The site on this DUF1330 domain-containing protein from Gammaproteobacteria poses a mixed chemical problem. Hydrophobic side chains from helices and strands lie among glutamines, lysines and exposed backbone, so an antibody Fv must cover the greasy patches while leaving the polar groups with partners or access to water.

Target sequence: MKALMIIQASITDLEKFKAYSAKAPSVVQQFGGKYVCIRTESEQLEGDNDSRKIVISEWPSMDAARKFWHSHEYQEIKKLRKDAATINVYLVEKN

Starting Fv: VH: QVQLVQSGAEVKKPGSSVKVSCKASGYTSTGNLTHWVRQAPGQGLEWIGYIVLFVNHVEYNQNFKDKATITADESTNTAYMELSSLRSEDTAFYFCARLASASDYWGQGTTVTVSS VL: DIQLTQSPSSLSASVGDRVTMSCKSSQSIDENFFIFNHMAWYQQKPGKAPKLLIYWVDELESGVPSRFSGSGSGTDFTLTISSLQPEDIATYYCHQGFNTLTFGGGTKLEIK

Folding the sequences together gives this model.
Amino acid sequence: MKALMIIQASITDLEKFKAYSAKAPSVVQQFGGKYVCIRTESEQLEGDNDSRKIVISEWPSMDAARKFWHSHEYQEIKKLRKDAATINVYLVEKN
Amino acid sequence: QVQLVQSGAEVKKPGSSVKVSCKASGYTSTGNLTHWVRQAPGQGLEWIGYIVLFVNHVEYNQNFKDKATITADESTNTAYMELSSLRSEDTAFYFCARLASASDYWGQGTTVTVSS
Amino acid sequence: DIQLTQSPSSLSASVGDRVTMSCKSSQSIDENFFIFNHMAWYQQKPGKAPKLLIYWVDELESGVPSRFSGSGSGTDFTLTISSLQPEDIATYYCHQGFNTLTFGGGTKLEIK
């Protein structure tokens, strides 16, 4: 069963976040992930205002995505985005 | 420090198959992605595909889907590429590599020669 | 699938010359907040594995001489050698590694 990792983010320090975003795709690929939504523009159709950007990656399994998330490689680059964005990350199994 | 060591040169007859190995050392990540790239004599680089060893996930260049089979043995940190139904145009230098935007590691290459 | 077209296919220049070579992609490769442009340049000498020179369009790999530089955006990318040296004889490949991998056809550089 494939999985989706869904990111909602507001960037508060673009220069710091750029260091993270330059390295993250390589680590995603190392663990079998692929970006399926590379456009961050979204149209809100209902609900309270939420201007956060949305990024979606697809993974061969929930286990692959979890191994990516908890890996030394990802946890090191994750430090690069500390205090550079407000981020929610969800992992969901794709039916 | 990652080192990629490939198996030795192969001379094969048309219609046969060959399996090239690529053993990685010096890297302990749970996600070990290995690419395969070929270069025919006097020609450019062609990406064949990659494998993520720990989940045995493979992606192929469309042009190689019916030619190459990429597998791995996670316990030995070794990736394999098997080429089937060999033809003279499969004569090439074959590399394994870890290709990243900010760094890369390449095996020494394996010559596969297909001749009668 | 992204295709990369390099030009010229071969190039001859003298030591000390400024050399430029081009890589054009079939689709726009633009940066955004979450996805950085993964255009790279490799140098390959005969009988050897390719060596990374430039990554993320314009970032120099460690140990690469400062005479090498990269530039570009969208579909058009350039590798420049500001003052050609004898050891720069090689074939140069552009490479795109986002989601799937693509190499250009190469530019063979020779010294007059």

All structures and binding outcomes here come from prediction, not measurement. Numbering is sequential along each chain; antibody residues carry VH or VL, and unprefixed residues belong to the target.

At the start, CDR-H2 lies against F31, P60, A64 and K67, while CDR-L1 reaches toward I11 and F17. Between them, CDR-L3 meets Q29, K34 and Y35. Each design is built on and compared with the incumbent, the best so far.

## Design 1: CDR-H1, H3 and L1

VH S29V + VH A100Q + VL I35M leaves the calculation indifferent, and the starting Fv stays. The valine loses a faint contact with E73, and the glutamine only grazes Q30. The methionine trades I38 for L14, while VL F33 gives up L14 and its backbone hydrogen bond to S21. CDR-L1 seems to reshuffle its contacts without net gain.

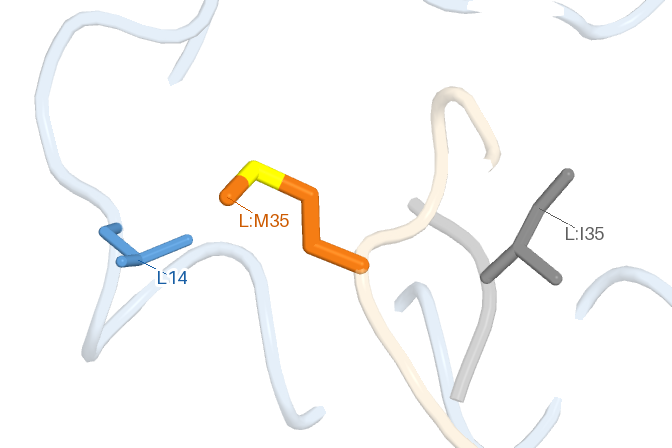
VL I35M near L14, with the old binder laid onto the new pose, the old side chain gray, the new orange and target residues blue. Here and below, any dashes link polar atoms that lie close in one sampled model; the discussion ignores those that don't recur across predictions.

## Design 2: CDR-H3

VH A100D is favored by the calculation and becomes the incumbent. The alanine brushed S26; the aspartate brushes S26 and Q30 on the same helix. A small carboxylate may suit this polar edge, but no hydrogen bond or salt bridge appears, so the contacts do not explain the gain.

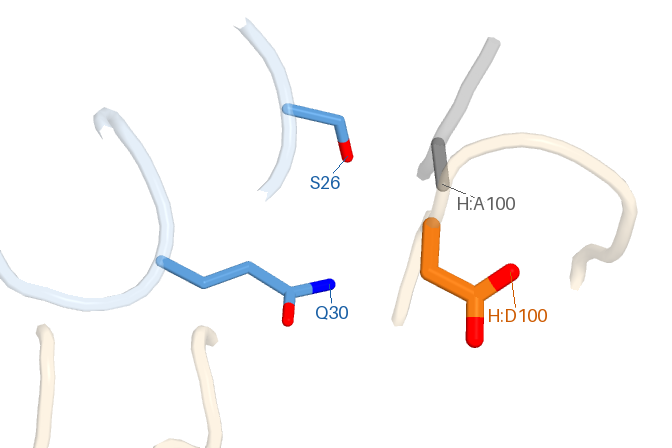
VH A100D with S26 and Q30.

## Design 3: CDR-L1

With VL N32E, the calculation sees no real difference, and the incumbent stands. The asparagine hydrogen-bonded to the I38 backbone and rested on T40, whereas glutamate only skims R39, T40 and K53. Elsewhere, VH L99 gains a backbone hydrogen bond to Q30 and VH V52 meets G32, which may offset the loss.

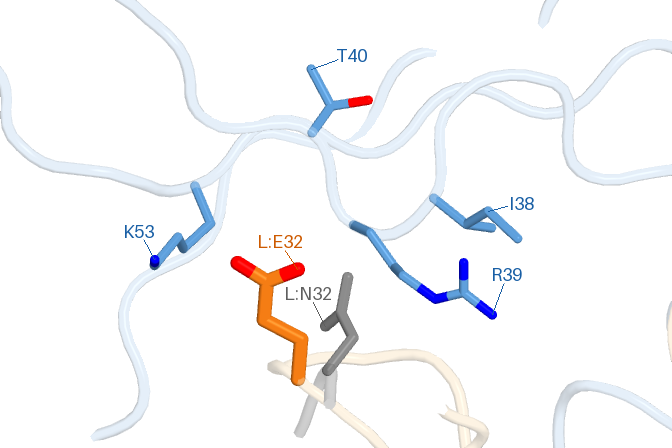
VL N32E with I38, R39, T40 and K53.

## Design 4: CDR-H2, L1 and L3

VH F54Y + VL F36L + VL L101V is neither favored nor disfavored, and is set aside. Tyrosine covers F31 and K67 as phenylalanine did. The leucine keeps S21 and A22 and adds K18, while the shorter valine withdraws from a marginal contact with Q29. These conservative swaps largely preserve the packing.

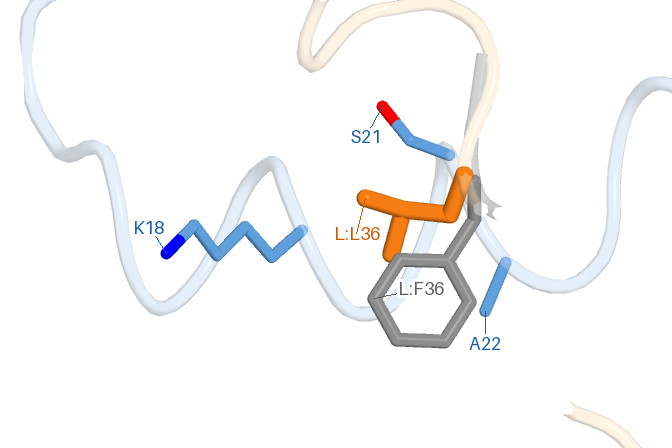
VL F36L with K18, S21 and A22.

## Design 5: CDR-H2, H3 and L1

The calculation disfavors VH H57G + VH S101R + VL I35V, so none is kept. Glycine removes the ring that lay against G32 and P60, and valine holds I38 but no longer reaches Y35. The arginine, like the serine, hardly meets S26. Lost packing is a plausible cause, though the blame cannot be assigned to one mutation.

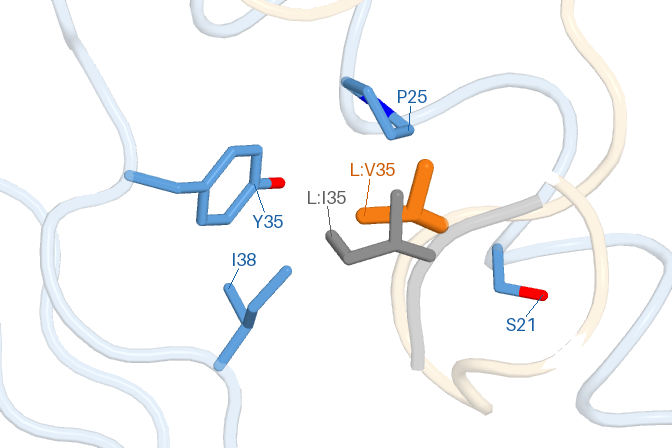
VL I35V with S21, P25, Y35 and I38.

## Design 6: CDR-H1, H2 and L3

VH G31T + VH E59D + VL N99Q comes out level with the incumbent, which stays. Threonine fills in against Q30 and F31, but VH H57 loses P60. Aspartate retains the K34 salt bridge, and glutamine retains the hydrogen bonds to Q29 and the Y35 backbone while adding packing on Y35. Both polar positions appear to tolerate a change in length.

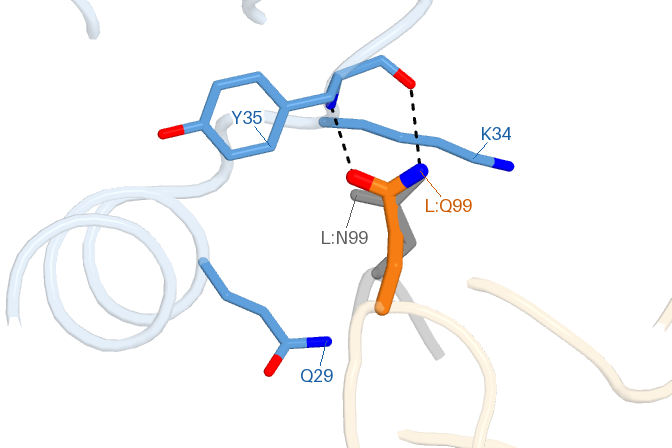
VL N99Q with Q29, K34 and Y35.

## Design 7: CDR-L1

VL F33M makes little difference to the calculation and is not retained. The ring lay against I11, L14 and K53, of which methionine keeps only I11. A flexible hydrophobic side chain apparently suffices here.

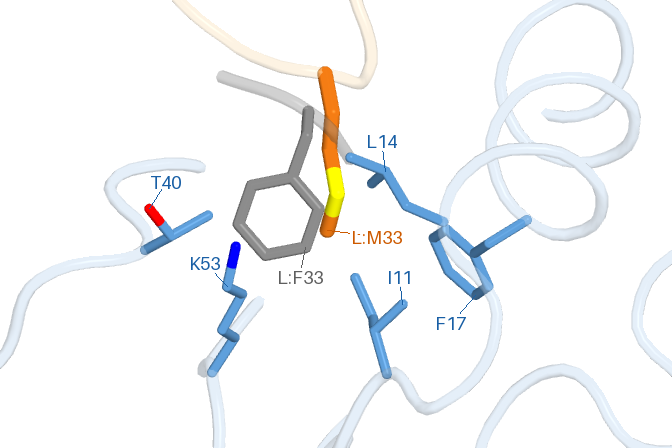
VL F33M with I11, L14, F17, T40 and K53.

## Design 8: CDR-L1

For VL N32H the result is a tie, leaving the incumbent in place. Histidine loses the hydrogen bond to the I38 backbone and only grazes T40. Together with the glutamate result, this suggests that the bond contributes little.

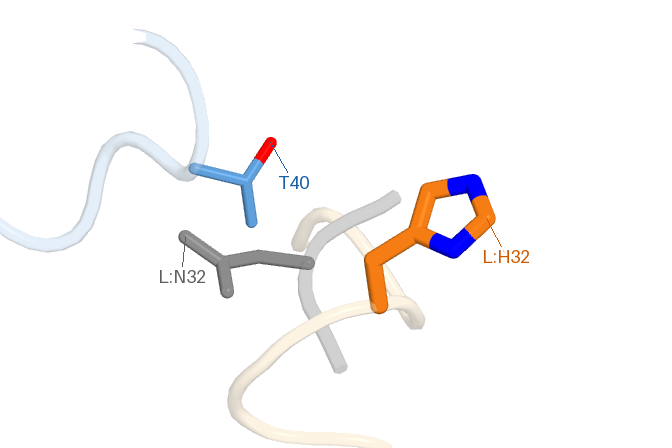
VL N32H near T40, with the old binder laid onto the new pose.

## Design 9: CDR-H2, L1 and L3

The calculation has no preference between VH F54N + VL F36P + VL G97R and the incumbent, which is kept. Asparagine exchanges packing on F31 and K67 for a backbone hydrogen bond to K67. Proline keeps S21 but loses A22, and arginine engages Q29 no more than glycine did. VH Y50 leaves Q29 as VH L33 gains a backbone hydrogen bond to Q30, so gains and losses may cancel.

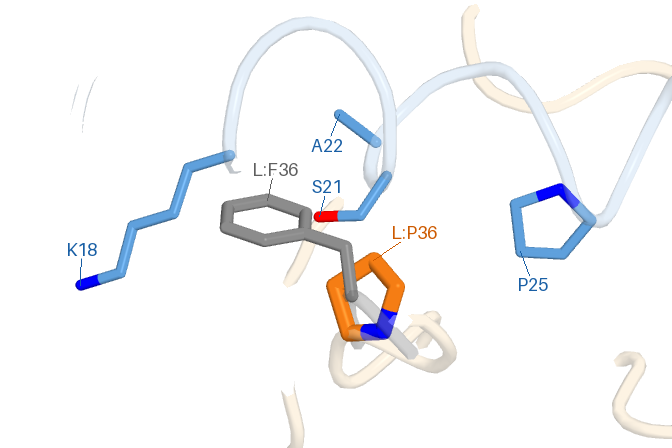
VL F36P with K18, S21, A22 and P25.

## Design 10: CDR-H2, L1 and L3

VH F54L + VL N32D + VL G97N is favored by the calculation, and all three mutations join VH A100D in the new incumbent. Leucine preserves the packing on F31 and K67, while aspartate lets go of I38 and T40. Asparagine turns a glancing contact with Q29 into a hydrogen bond, as suits a pair of amides. That bond is an attractive explanation, but no design isolates it.

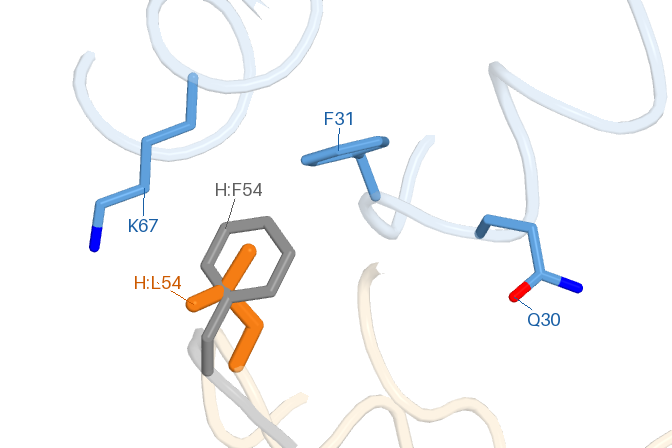
VH F54L with Q30, F31 and K67.

## Design 11: CDR-L1

VL E31L is neutral in the calculation and is dropped. Neither side chain holds a steady contact with the target, which probably explains why removing the charge matters so little. A new hydrogen bond from VH S29 to Q30 brings no evident benefit.

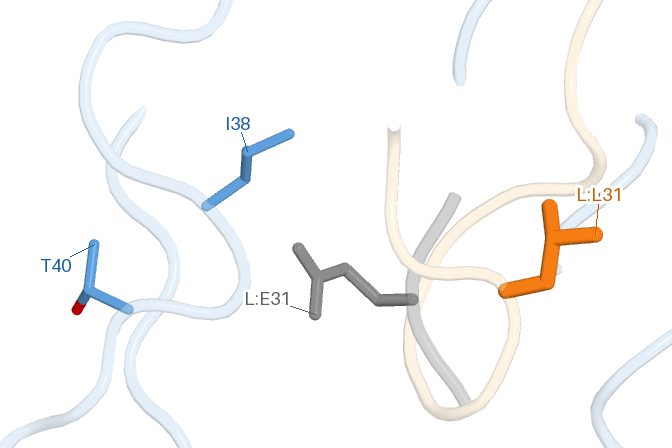
VL E31L with I38 and T40.

## Design 12: CDR-H1, H2 and L1

VH T30R + VH L53P + VL E31L also draws with the incumbent and goes no further. Arginine rests on E73 as threonine did, without forming the salt bridge that the charges might suggest. The other two positions stay clear of the target before and after.

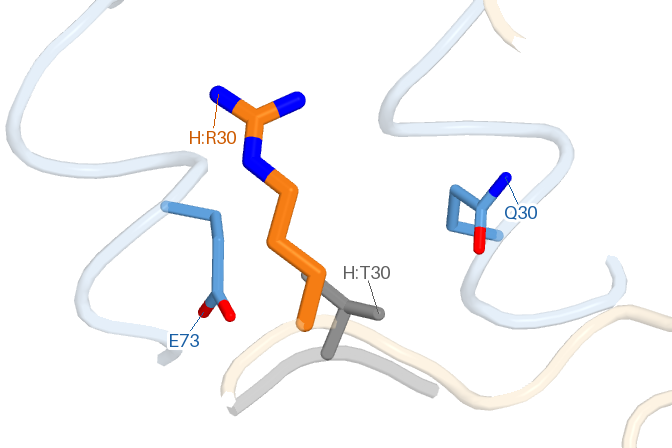
VH T30R with Q30 and E73.

## Design 13: CDR-H1, L1 and L3

VH N32K + VL D30R + VL F98L is disfavored by the calculation and discarded. Lysine merely brushes Q30, as asparagine did, and arginine just reaches T40. Leucine still covers Y35 and I38, but VL H38 loses P25 and VL W56 loses K23. The smaller side chain may loosen this region, or the added positive charge may suit a lysine-bearing surface poorly.

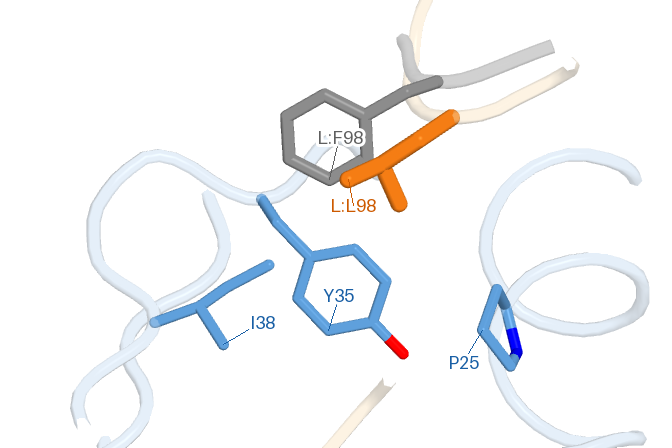
VL F98L with P25, Y35 and I38.

## Design 14: CDR-H2

The calculation strongly disfavors VH V52R, and the incumbent is unchanged. Valine sat against F31 at the end of the helix; with arginine, the complex cannot be placed with confidence. There are thus no reliable new contacts to read, but a long, charged side chain probably cannot fit this close, nonpolar spot.

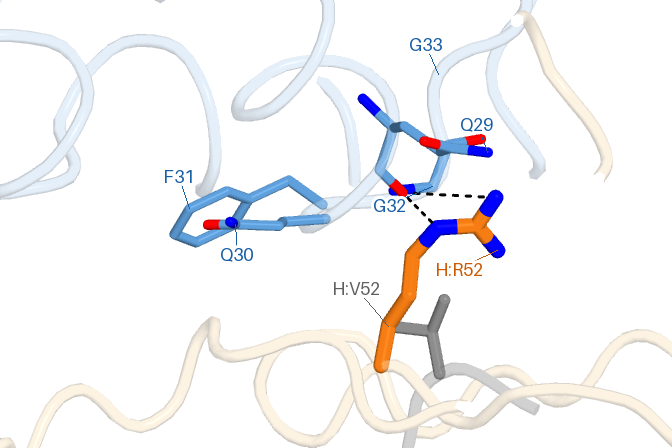
VH V52R with Q29, Q30, F31, G32 and G33.

## Design 15: CDR-H1, H2 and L1

VH G31I + VH Y50R + VL D32N is disfavored, so the incumbent holds. Isoleucine finds no steady partner where glycine grazed Q30, and the restored asparagine hydrogen-bonds to T40. Arginine replaces the tyrosine's packing on Q29 with fleeting contacts to Q29 and G33, while VH H57 and VH E59 lose packing on G32 and K34. A disturbed CDR-H2 is a reasonable suspect, though the mutations are not separated.

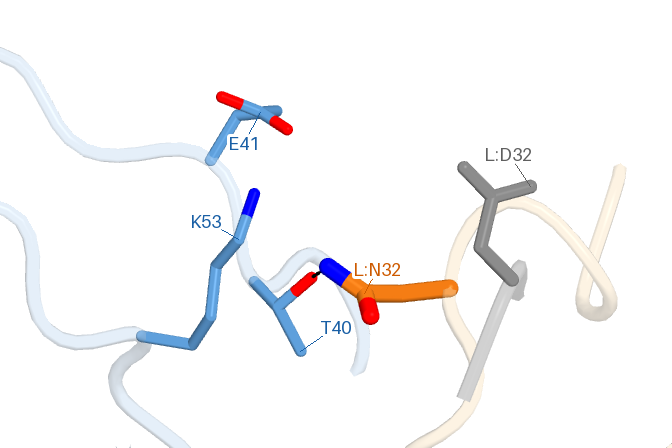
VL D32N with T40, E41 and K53.

## What the target wants

The best overall is design 10, carrying VH F54L + VH A100D + VL N32D + VL G97N. The calculation favors it by a wide margin over the start, although its predicted interface is only moderately confident.

Final Fv: VH: QVQLVQSGAEVKKPGSSVKVSCKASGYTSTGNLTHWVRQAPGQGLEWIGYIVLLVNHVEYNQNFKDKATITADESTNTAYMELSSLRSEDTAFYFCARLDSASDYWGQGTTVTVSS VL: DIQLTQSPSSLSASVGDRVTMSCKSSQSIDEDFFIFNHMAWYQQKPGKAPKLLIYWVDELESGVPSRFSGSGSGTDFTLTISSLQPEDIATYYCHQNFNTLTFGGGTKLEIK

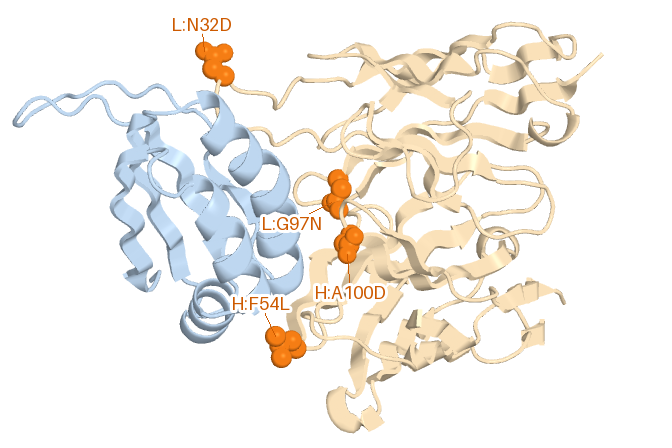
The final complex, with the target pale blue, the Fv pale orange and side chains that differ from the start as orange spheres.

The predictions favor compact hydrophobic side chains against F31, with valine at VH 52 and leucine at VH 54. They support keeping rings at VH Y50 against Q29 and VH H57 against G32 and P60, although these were changed only in combinations. The modelled polar core uses an acid at VH 59 for K34 and amides at VL 97 and VL 99 for Q29 and the Y35 backbone. Aspartate is favored over alanine at VH 100.

Hydrophobic cover completes the predicted interface: VL F33 or methionine on I11, VL F34 on F17 and V55, VL W56 on A22 and K23, and VL F98 on Y35 and I38. VL 31 and VL 32 appear permissive.

The clearest thing to avoid is arginine at VH 52. More tentatively, the predictions discourage stripping away packing or adding positive charge around the site: every disfavored design introduces an arginine, though arginine is tolerated in the combinations that place it at VH 30 and VL 97.